The target is the antibiotic biosynthesis monooxygenase of Tessaracoccus antarcticus.

Target sequence: MDHMGQRIMGVVTAHVAPEREEEFLAGIREILAGEKPDGFLRYEVLRGRDGLWLIHSVWRDREAMSALRAQGKTPAALMLLDRVGATHSHDLFTIEVST

Starting antibody Fv, numbered sequentially along each chain: VH: EVQLVQSGAEVKKPGESLKISCKGSGYSFTDYYIGWVRQMPGKGLEWMGFIDPEESETNYAPSFQGQVTISADKSISTAYLQWSSLKASDTAMYYCARSVYPYYPGGYASWGQGTLVTVSS VL: DIQMTQSPSSLSASVGDRVTITCRASQSYDIEVAWYQQKPGKAPKLLIYADDILKSGVPSRFSGSGSGTDFTLTISSLQPEDFATYYCQQTFGLQTTFGQGTKVEIK

Predicted complex (target, then binder):
């Protein structure tokens, strides 16, 4: 049953050069220490192989994510990726099953 | 490569309708916002509005609200700008542009080549 | 709706000069600025976004800065190819506006 409150996951796939990884992680920790938007639930920052990183963001529902986007402020994590010269791509998912 | 290709120049008379297009390629079309910008001859840039092609949600500058319609057909990766009744004062260059980031409005990283619209009796 | 007042409206400078273009926002909060270059007959080109992030491929002589109501685009050493009109854009929120532009002429 599709209903309000179905959680949304944003997935950012990024490649960060090895010499920039420490700067990237420091910046991510700074963002996590800051104020969180209403409807934001959690981040997961995943280190992969060969400079691959994933940033998962989980939101209460699509409306909460849309309301943040309506504020129009550029996301701090995306600005950080640009500042460290990382390439990145983005996808949104509806969380259908979780435990 | 990100490309925005706009429809060709138009010569119209006052009172006629018009729909111009902006076809995006080289990226996931529905992930980015498309803005429309007017530039009257010899003048600066004027933001007209944008569309979120995934949700078909639009936002217009106050001076353009009700004067134009912004739309998109995501099945063919194309955004549109249209007038129901053109005025001579609509004579201008019209640009489409794609947002810097997916899922957020903001600055415009990629621009179409422009569509010149000339409205004269 | 946030107004962006750009100054000067035009300027002339020599190759090698430092050029500064200013945009003033009508409020001191919820402001994010982008800068564009437009050459005659061409579409605008993004130079700077999010106040101070240089777009990939843009020469490092271009920089953005500012806070509160005052934002600047600086060209540290003007080159012949920098002859153009420059625009700021307020990019915070769902309503955005351009400044009126600054024409830079090289002597």
């Amino acid at each position: 049953m599709d209903h309000m409150g179905q959680r949304i996951m944003g997935v950012v796939t990024a490649h960060v050069a090895p010499e920039r990884e420490e700067e990237f992680l420091a910046g991510i920790r700074e963002i996590l220490a800051g104020e969180k938007p209403d409807g934001f639930l959690r981040y997961e920052v995943l280190r992969g192989r060969d400079g691959l990183w994933l940033i998962h963001s989980v939101w209460r529902d699509r409306e909460a994510m849309s309301a943040l986007r309506a504020q129009g402020k550029t996301p701090a994590a995306l600005m950080l990726l640009d500042r460290v010269g990382a390439t990145h791509s983005h996808d949104l998912f509806t969380i259908e099953v979780s435990t | 490569e990100v490309q925005l290709v706009q429809s060709g120049a138009e010569v119209k008379k006052p009172g006629e309708s018009l729909k111009i297009s902006c076809k995006g390629s080289g990226y996931s079309f529905t992930d980015y916002y498309i803005g429309w910008v007017r530039q009257m001859p010899g003048k600066g840039l004027e933001w007209m509005g944008f569309i979120d092609p995934e949700e078909s949600e639009t936002n217009y500058a106050p001076s353009f609200q009700g004067q134009v319609t912004i739309s998109a057909d995501k099945s063919i990766s194309t955004a549109y700008l249209q007038w129901s009744s053109l005025k001579a004062s609509d004579t201008a260059m019209y640009y489409c542009a794609r947002s810097v980031y997916p899922y957020y409005p903001g600055g415009y990283a990629s621009w179409g080549q422009g569509t010149l619209v000339t409205v004269s009796s | 709706d946030i107004q962006m007042t750009q100054s000067p409206s035009s300027l002339s400078a020599s190759v090698g000069d430092r050029v500064t273009i200013t945009c003033r926002a009508s409020q001191s909060y919820d402001i994010e600025v982008a800068w564009y270059q437009q050459k005659p007959g061409k579409a605008p080109k993004l130079l700077i976004y999010a106040d101070d992030i240089l777009k990939s491929g843009v020469p490092s002589r271009f920089s953005g800065s500012g806070s509160g109501t005052d934002f600047t685009l600086t060209i540290s050493s003007l080159q012949p190819e920098d002859f153009a009109t420059y625009y700021c854009q307020q990019t915070f929120g769902l309503q955005t506006t351009f400044g009126q532009g600054t024409k830079v002429e090289i002597k």

All structures and binding outcomes here are predicted by computation, and none has been measured.

## Proline at VH 104

VH Y104, in CDR-H3, rests against target R69, P75 and L78. Does swapping Y to P at position 104 compromise recognition? Yes, predicted recognition suffers. The mutant has no reliable pose, but proline probably cannot cover the same surface, and it restricts the backbone.

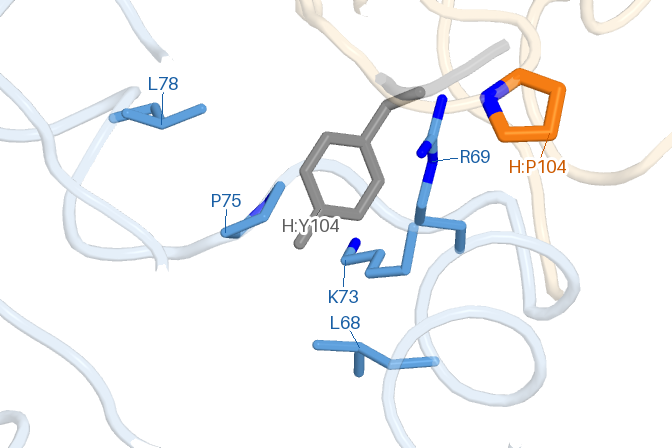
Y to P at VH 104 near target R69, P75 and L78, with the old side chain gray, the new one orange and target residues blue. Throughout, dashed lines are the polar contacts of just the one model drawn; some don't hold up in repeat predictions, and the text doesn't count them.

## VH 103 and VL 50

VH Y103 touches target R69 and L92, with a backbone hydrogen bond to R69, while VL A50 touches target M79. Does Y to E at VH position 103, with A to W at VL position 50, help or harm? It harms predicted binding. The pose is uncertain, and either the lost ring or the bulky tryptophan could be responsible.

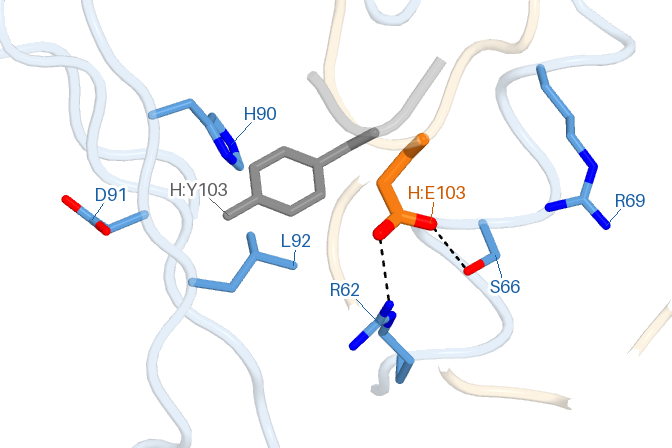
Y to E at VH 103, near target R62, R69 and L92.

## Alanine at VH 105

VH P105 lies against target G72. Would P to A at position 105 bind more weakly or more strongly than the working design? Probably neither; the predictions are roughly equal. Alanine makes no lasting contact, while VH D52 and E55 gain salt bridges to target R62 and VH Y103 reaches target M65. The proline seems dispensable, but the working design stays unchanged.

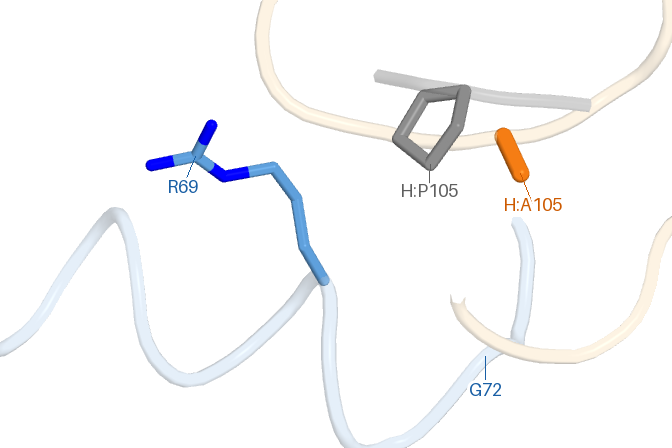
P to A at VH 105, beside target R69 and G72.

## Glutamate at VH 104

Back at VH Y104, the ring meets target R69, P75 and L78. Does Y to E at position 104 compromise recognition? Yes, according to the prediction. No dependable pose emerges. An acid might pair with R69, but is likely a poor partner for the nonpolar P75 and L78.

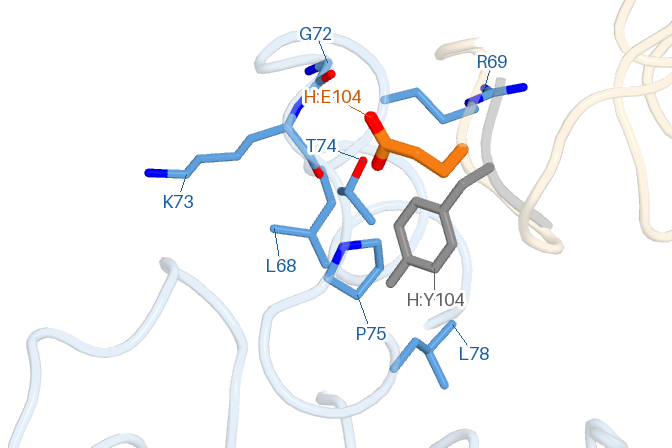
Y to E at VH 104, near target R69, P75 and L78.

## VH 102 and 104

VH P102 touches target H90, and VH Y104 covers target R69, P75 and L78. Does P to L at position 102, with Y to R at position 104, help or harm? It is predicted to harm. Arginine may repel R69, and losing proline may loosen the loop, but the uncertain pose cannot settle this.

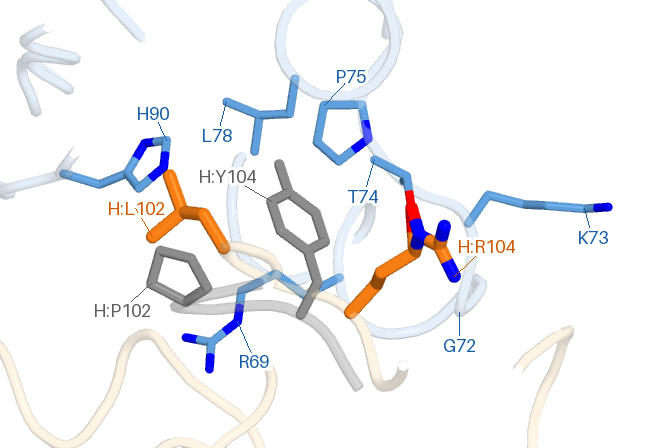
P to L at VH 102 and Y to R at VH 104, near target R69, L78 and H90.

## VL 49 and 52

VL Y49, in the framework, touches and hydrogen-bonds to target D82, and VL D52 forms a salt bridge with target R83. Would Y to F at position 49, with D to F at position 52, bind more weakly or more strongly? More weakly, by prediction. The mutant cannot be placed with confidence, though phenylalanine can make neither polar bond, which may explain the loss.

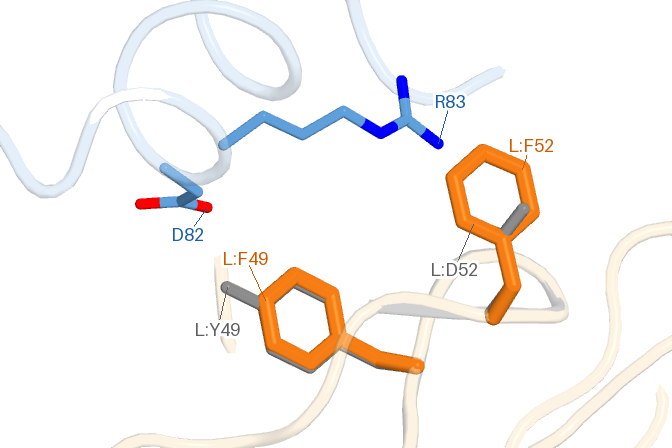
Y to F at VL 49 and D to F at VL 52, overlaid on the earlier pose near target D82 and R83.

## VH 105 and VL 94

VH P105 meets target G72, and VL L94 meets target A70. Does P to M at VH position 105, with L to D at VL position 94, compromise recognition? Yes, modelled recognition declines, and the pose is unresolved. Alanine was tolerated at 105, so methionine's bulk or the new charge at 94 is a likelier cause than losing proline.

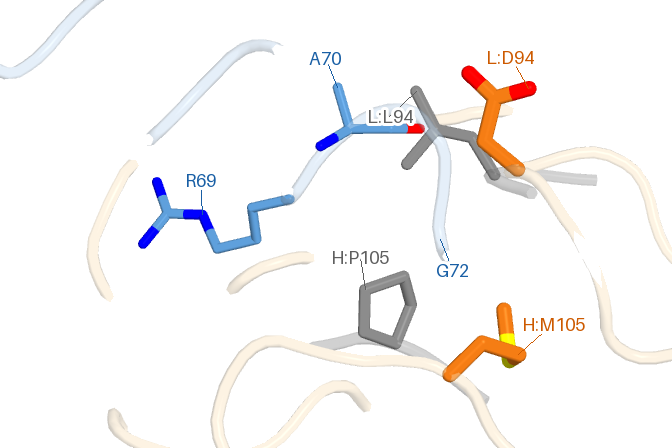
P to M at VH 105 and L to D at VL 94, near target R69, A70 and G72.

## VH 101 and 102

VH Y101 contacts target T74, L78, D82 and H88, hydrogen-bonding to D82, and VH P102 touches target H90. Does Y to S at position 101, with P to T at position 102, help or harm? It harms, the model suggests. There is no trustworthy pose, but small polar residues probably give up much of the rings' packing.

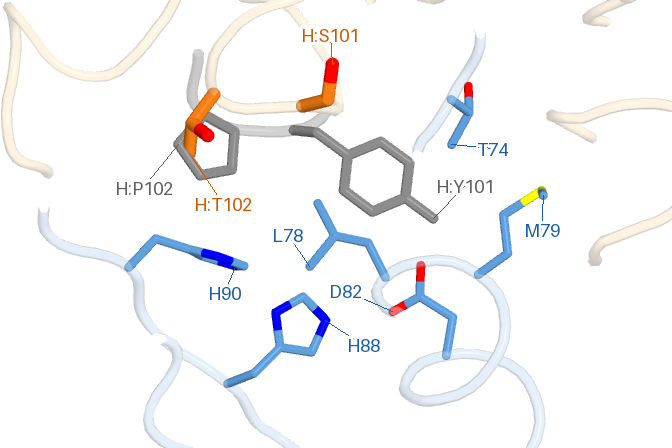
Y to S at VH 101 and P to T at VH 102, overlaid on the earlier pose near target L78, D82 and H90.

## VH 33 and VL 91

VH Y33, in CDR-H1, has no stable target contact, and VL T91 only grazes target G72. Would Y to D at VH position 33, with T to F at VL position 91, bind more weakly or more strongly? More strongly, by prediction, and this becomes the working design.

VH D33 forms a salt bridge with target R69, which VH F50 now also touches. VL F91 holds no lasting contact, and VL D30 pairs with target K73 as VL F92 leaves it. The bridge to R69 is a plausible cause, though neither swap is tested alone.

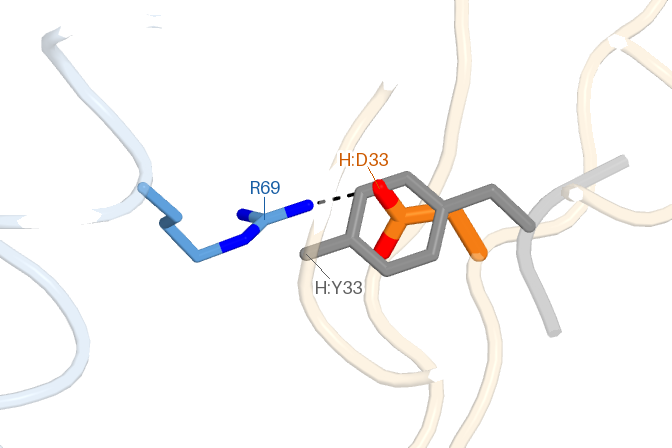
Y to D at VH 33, beside target R69.

## Valine at VL 50

VL A50 sits against target M79. Does A to V at position 50 compromise recognition? No, predicted recognition is about the same. Valine touches target T74 as well as M79, so there seems to be room but little to gain. Alanine stays.

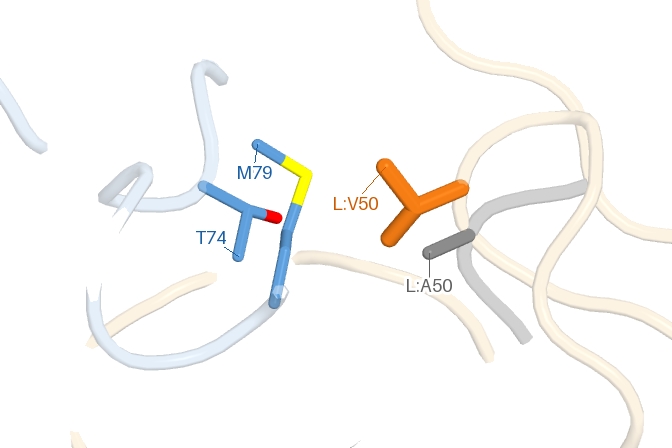
A to V at VL 50, beside target T74 and M79.

## Aspartate at VH 32

VH Y32 makes no persistent contact with the target. Does Y to D at position 32 help or harm? It helps predicted binding greatly, and joins the working design.

VH D32 touches and hydrogen-bonds to target H90, and the pose shifts. VH S28 and D31 reach target D91, although D31 brings like charges together, while VH Y101 loses target T74 and its hydrogen bond to D82. The short acid probably anchors CDR-H1 on this target strand, outweighing those costs.

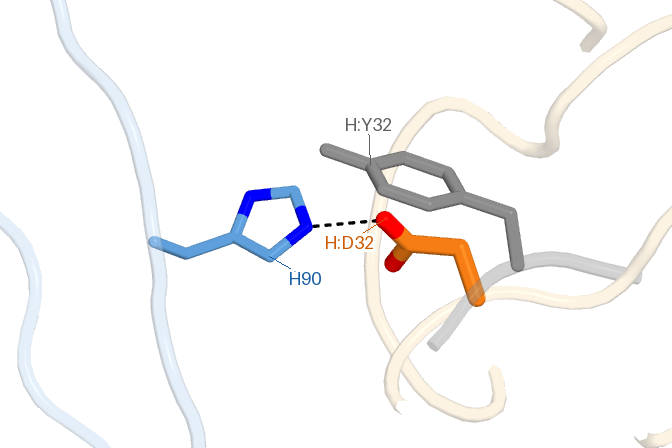
Y to D at VH 32, beside target H90.

## VH 33 and 104

VH D33 pairs with target R69, while VH Y104 now lies along target K73, T74, P75 and L78, hydrogen-bonding to T74. Would D to E at position 33, with Y to D at position 104, bind more weakly or more strongly? Far more weakly, the model predicts.

VH E33 keeps the salt bridge, but VH D104 merely brushes target R69 and K73, and VH D52 loses its own bridge to R69. The missing ring is the likelier cause, in line with the other swaps at 104.

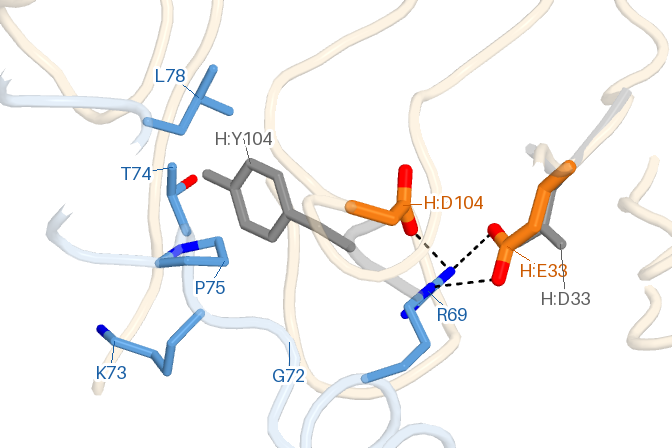
D to E at VH 33 and Y to D at VH 104, near target R69, K73, P75 and L78.

## VH 100 and 101

VH V100 touches target L78, and VH Y101 now meets target V12, P75 and L78. Does V to I at position 100, with Y to W at position 101, compromise recognition? No, predicted recognition improves, and both swaps are carried forward.

Isoleucine stays on L78, while tryptophan keeps the tyrosine's partners and adds target L81. The larger side chains probably fill this hydrophobic patch better, though their shares cannot be separated.

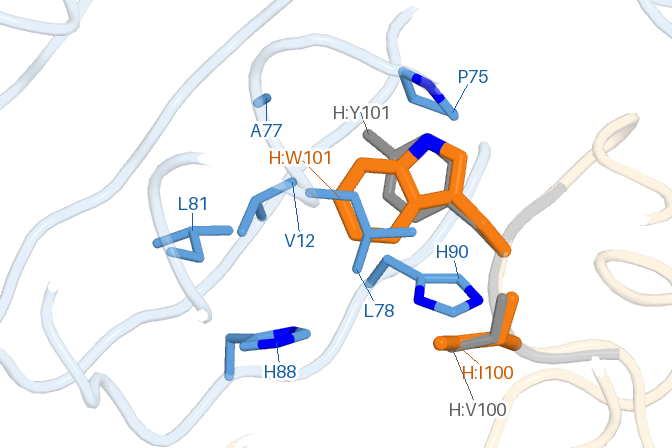
V to I at VH 100 and Y to W at VH 101, near target V12, P75, L78 and L81.

## VH 32 and 50

VH D32 hydrogen-bonds to target H90, and VH F50 leans on target R69. Does D to N at position 32, with F to L at position 50, help or harm? It harms predicted binding severely.

Asparagine loses hold of H90 and leucine scarcely reaches R69. VH S28 and D31 also lose contacts with target D91, and VH D52 its bridge to R69. Both the charge and the ring may matter.

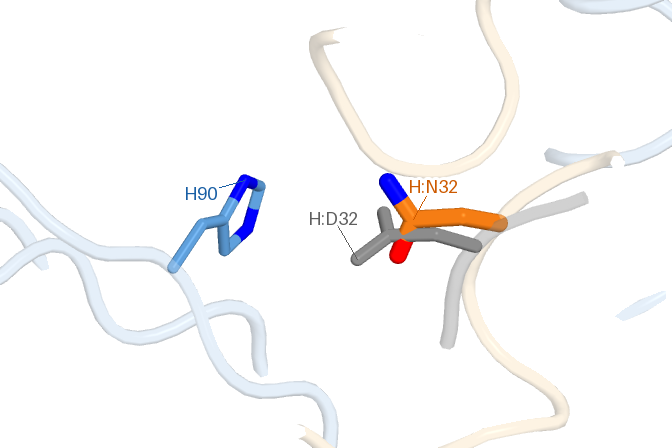
D to N at VH 32, beside target H90.

## VH 31 and 103

VH D31 touches target D91 and L92, hydrogen-bonding to the L92 backbone. VH Y103 rests on target M65, S66 and R69, with hydrogen bonds to R62 and the R69 backbone. Would D to Y at position 31, with Y to R at position 103, bind more weakly or more strongly? The prediction is much weaker binding.

VH Y31 keeps the aspartate's contacts without its charge conflict. VH R103 hydrogen-bonds to S66, but loses M65 and sits near R62 and R69, so repulsion there is the likelier problem.

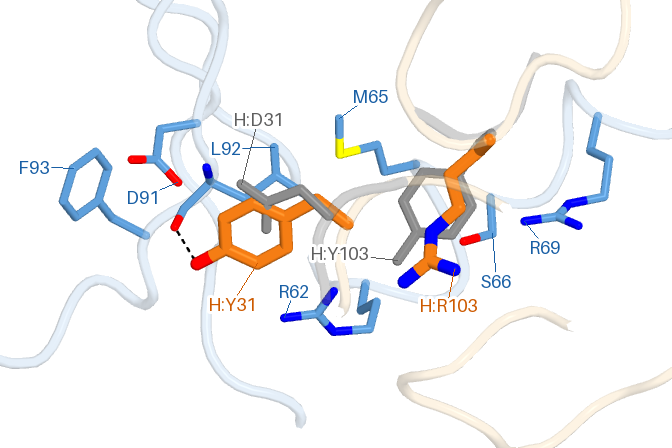
D to Y at VH 31 and Y to R at VH 103, near target R62, R69, D91 and L92.

## VH 32 and 102

VH D32 hydrogen-bonds to target H90, and VH P102 touches target H90 and L92. Does D to I at position 32, with P to M at position 102, compromise recognition? Yes, predicted recognition falls sharply.

Both new residues keep touching the same partners, but isoleucine cannot make the hydrogen bond. VH W101 also loses target L81, and VL K55 its salt bridge to target D82. The missing acid, a looser loop or both could be responsible.

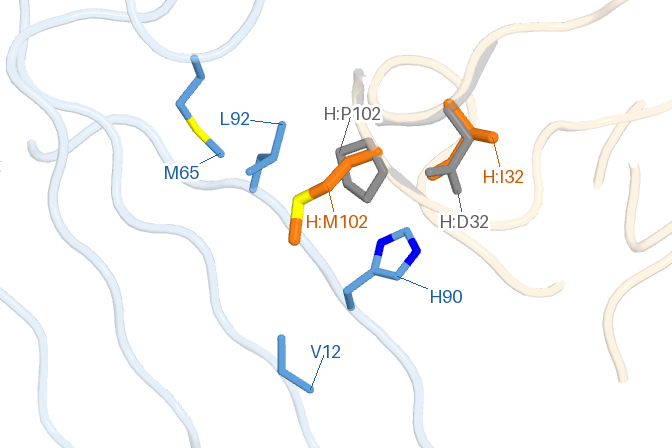
D to I at VH 32 and P to M at VH 102, near target H90 and L92.

## What the target wants

The best design carries VH D32, D33, I100 and W101 with VL F91. It has a confidently modelled interface and is predicted to bind far better than the start.

Final sequence: VH: EVQLVQSGAEVKKPGESLKISCKGSGYSFTDDDIGWVRQMPGKGLEWMGFIDPEESETNYAPSFQGQVTISADKSISTAYLQWSSLKASDTAMYYCARSIWPYYPGGYASWGQGTLVTVSS VL: DIQMTQSPSSLSASVGDRVTITCRASQSYDIEVAWYQQKPGKAPKLLIYADDILKSGVPSRFSGSGSGTDFTLTISSLQPEDFATYYCQQFFGLQTTFGQGTKVEIK

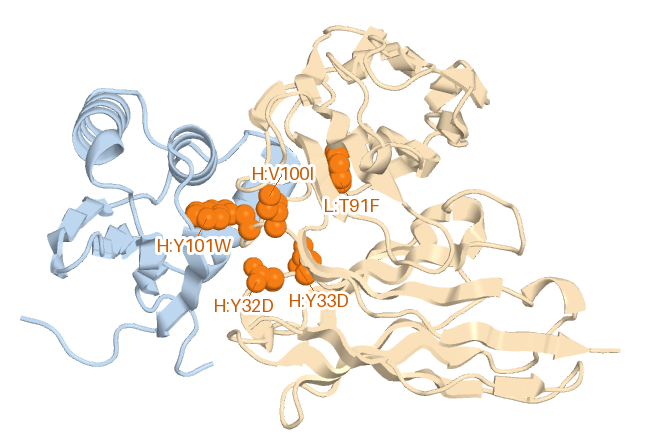
The final complex, with the target pale blue, the binder pale orange and side chains that differ from the start as orange spheres.

The predictions favor acids in CDR-H1: aspartate at VH 32 for target H90, the only gain traced to a single swap, and at VH 33 for target R69, which VH F50 and D52 also engage. In CDR-H3 they favor large hydrophobic residues at VH 100 and 101 around target L78, proline at VH 102, and tyrosines at VH 103 and 104. VL Y49 and K55 supply polar partners for target D82, while VL 50 and VH 105 tolerated small nonpolar replacements.

They argue against proline or charged residues at VH 104, and against glutamate at VH 104 even with an arginine nearby. On the less certain evidence of paired swaps, they also disfavor losing the acid at VH 32, shrinking VH 101, replacing the ring at VH 103, and bringing positive charge near target R62 and R69.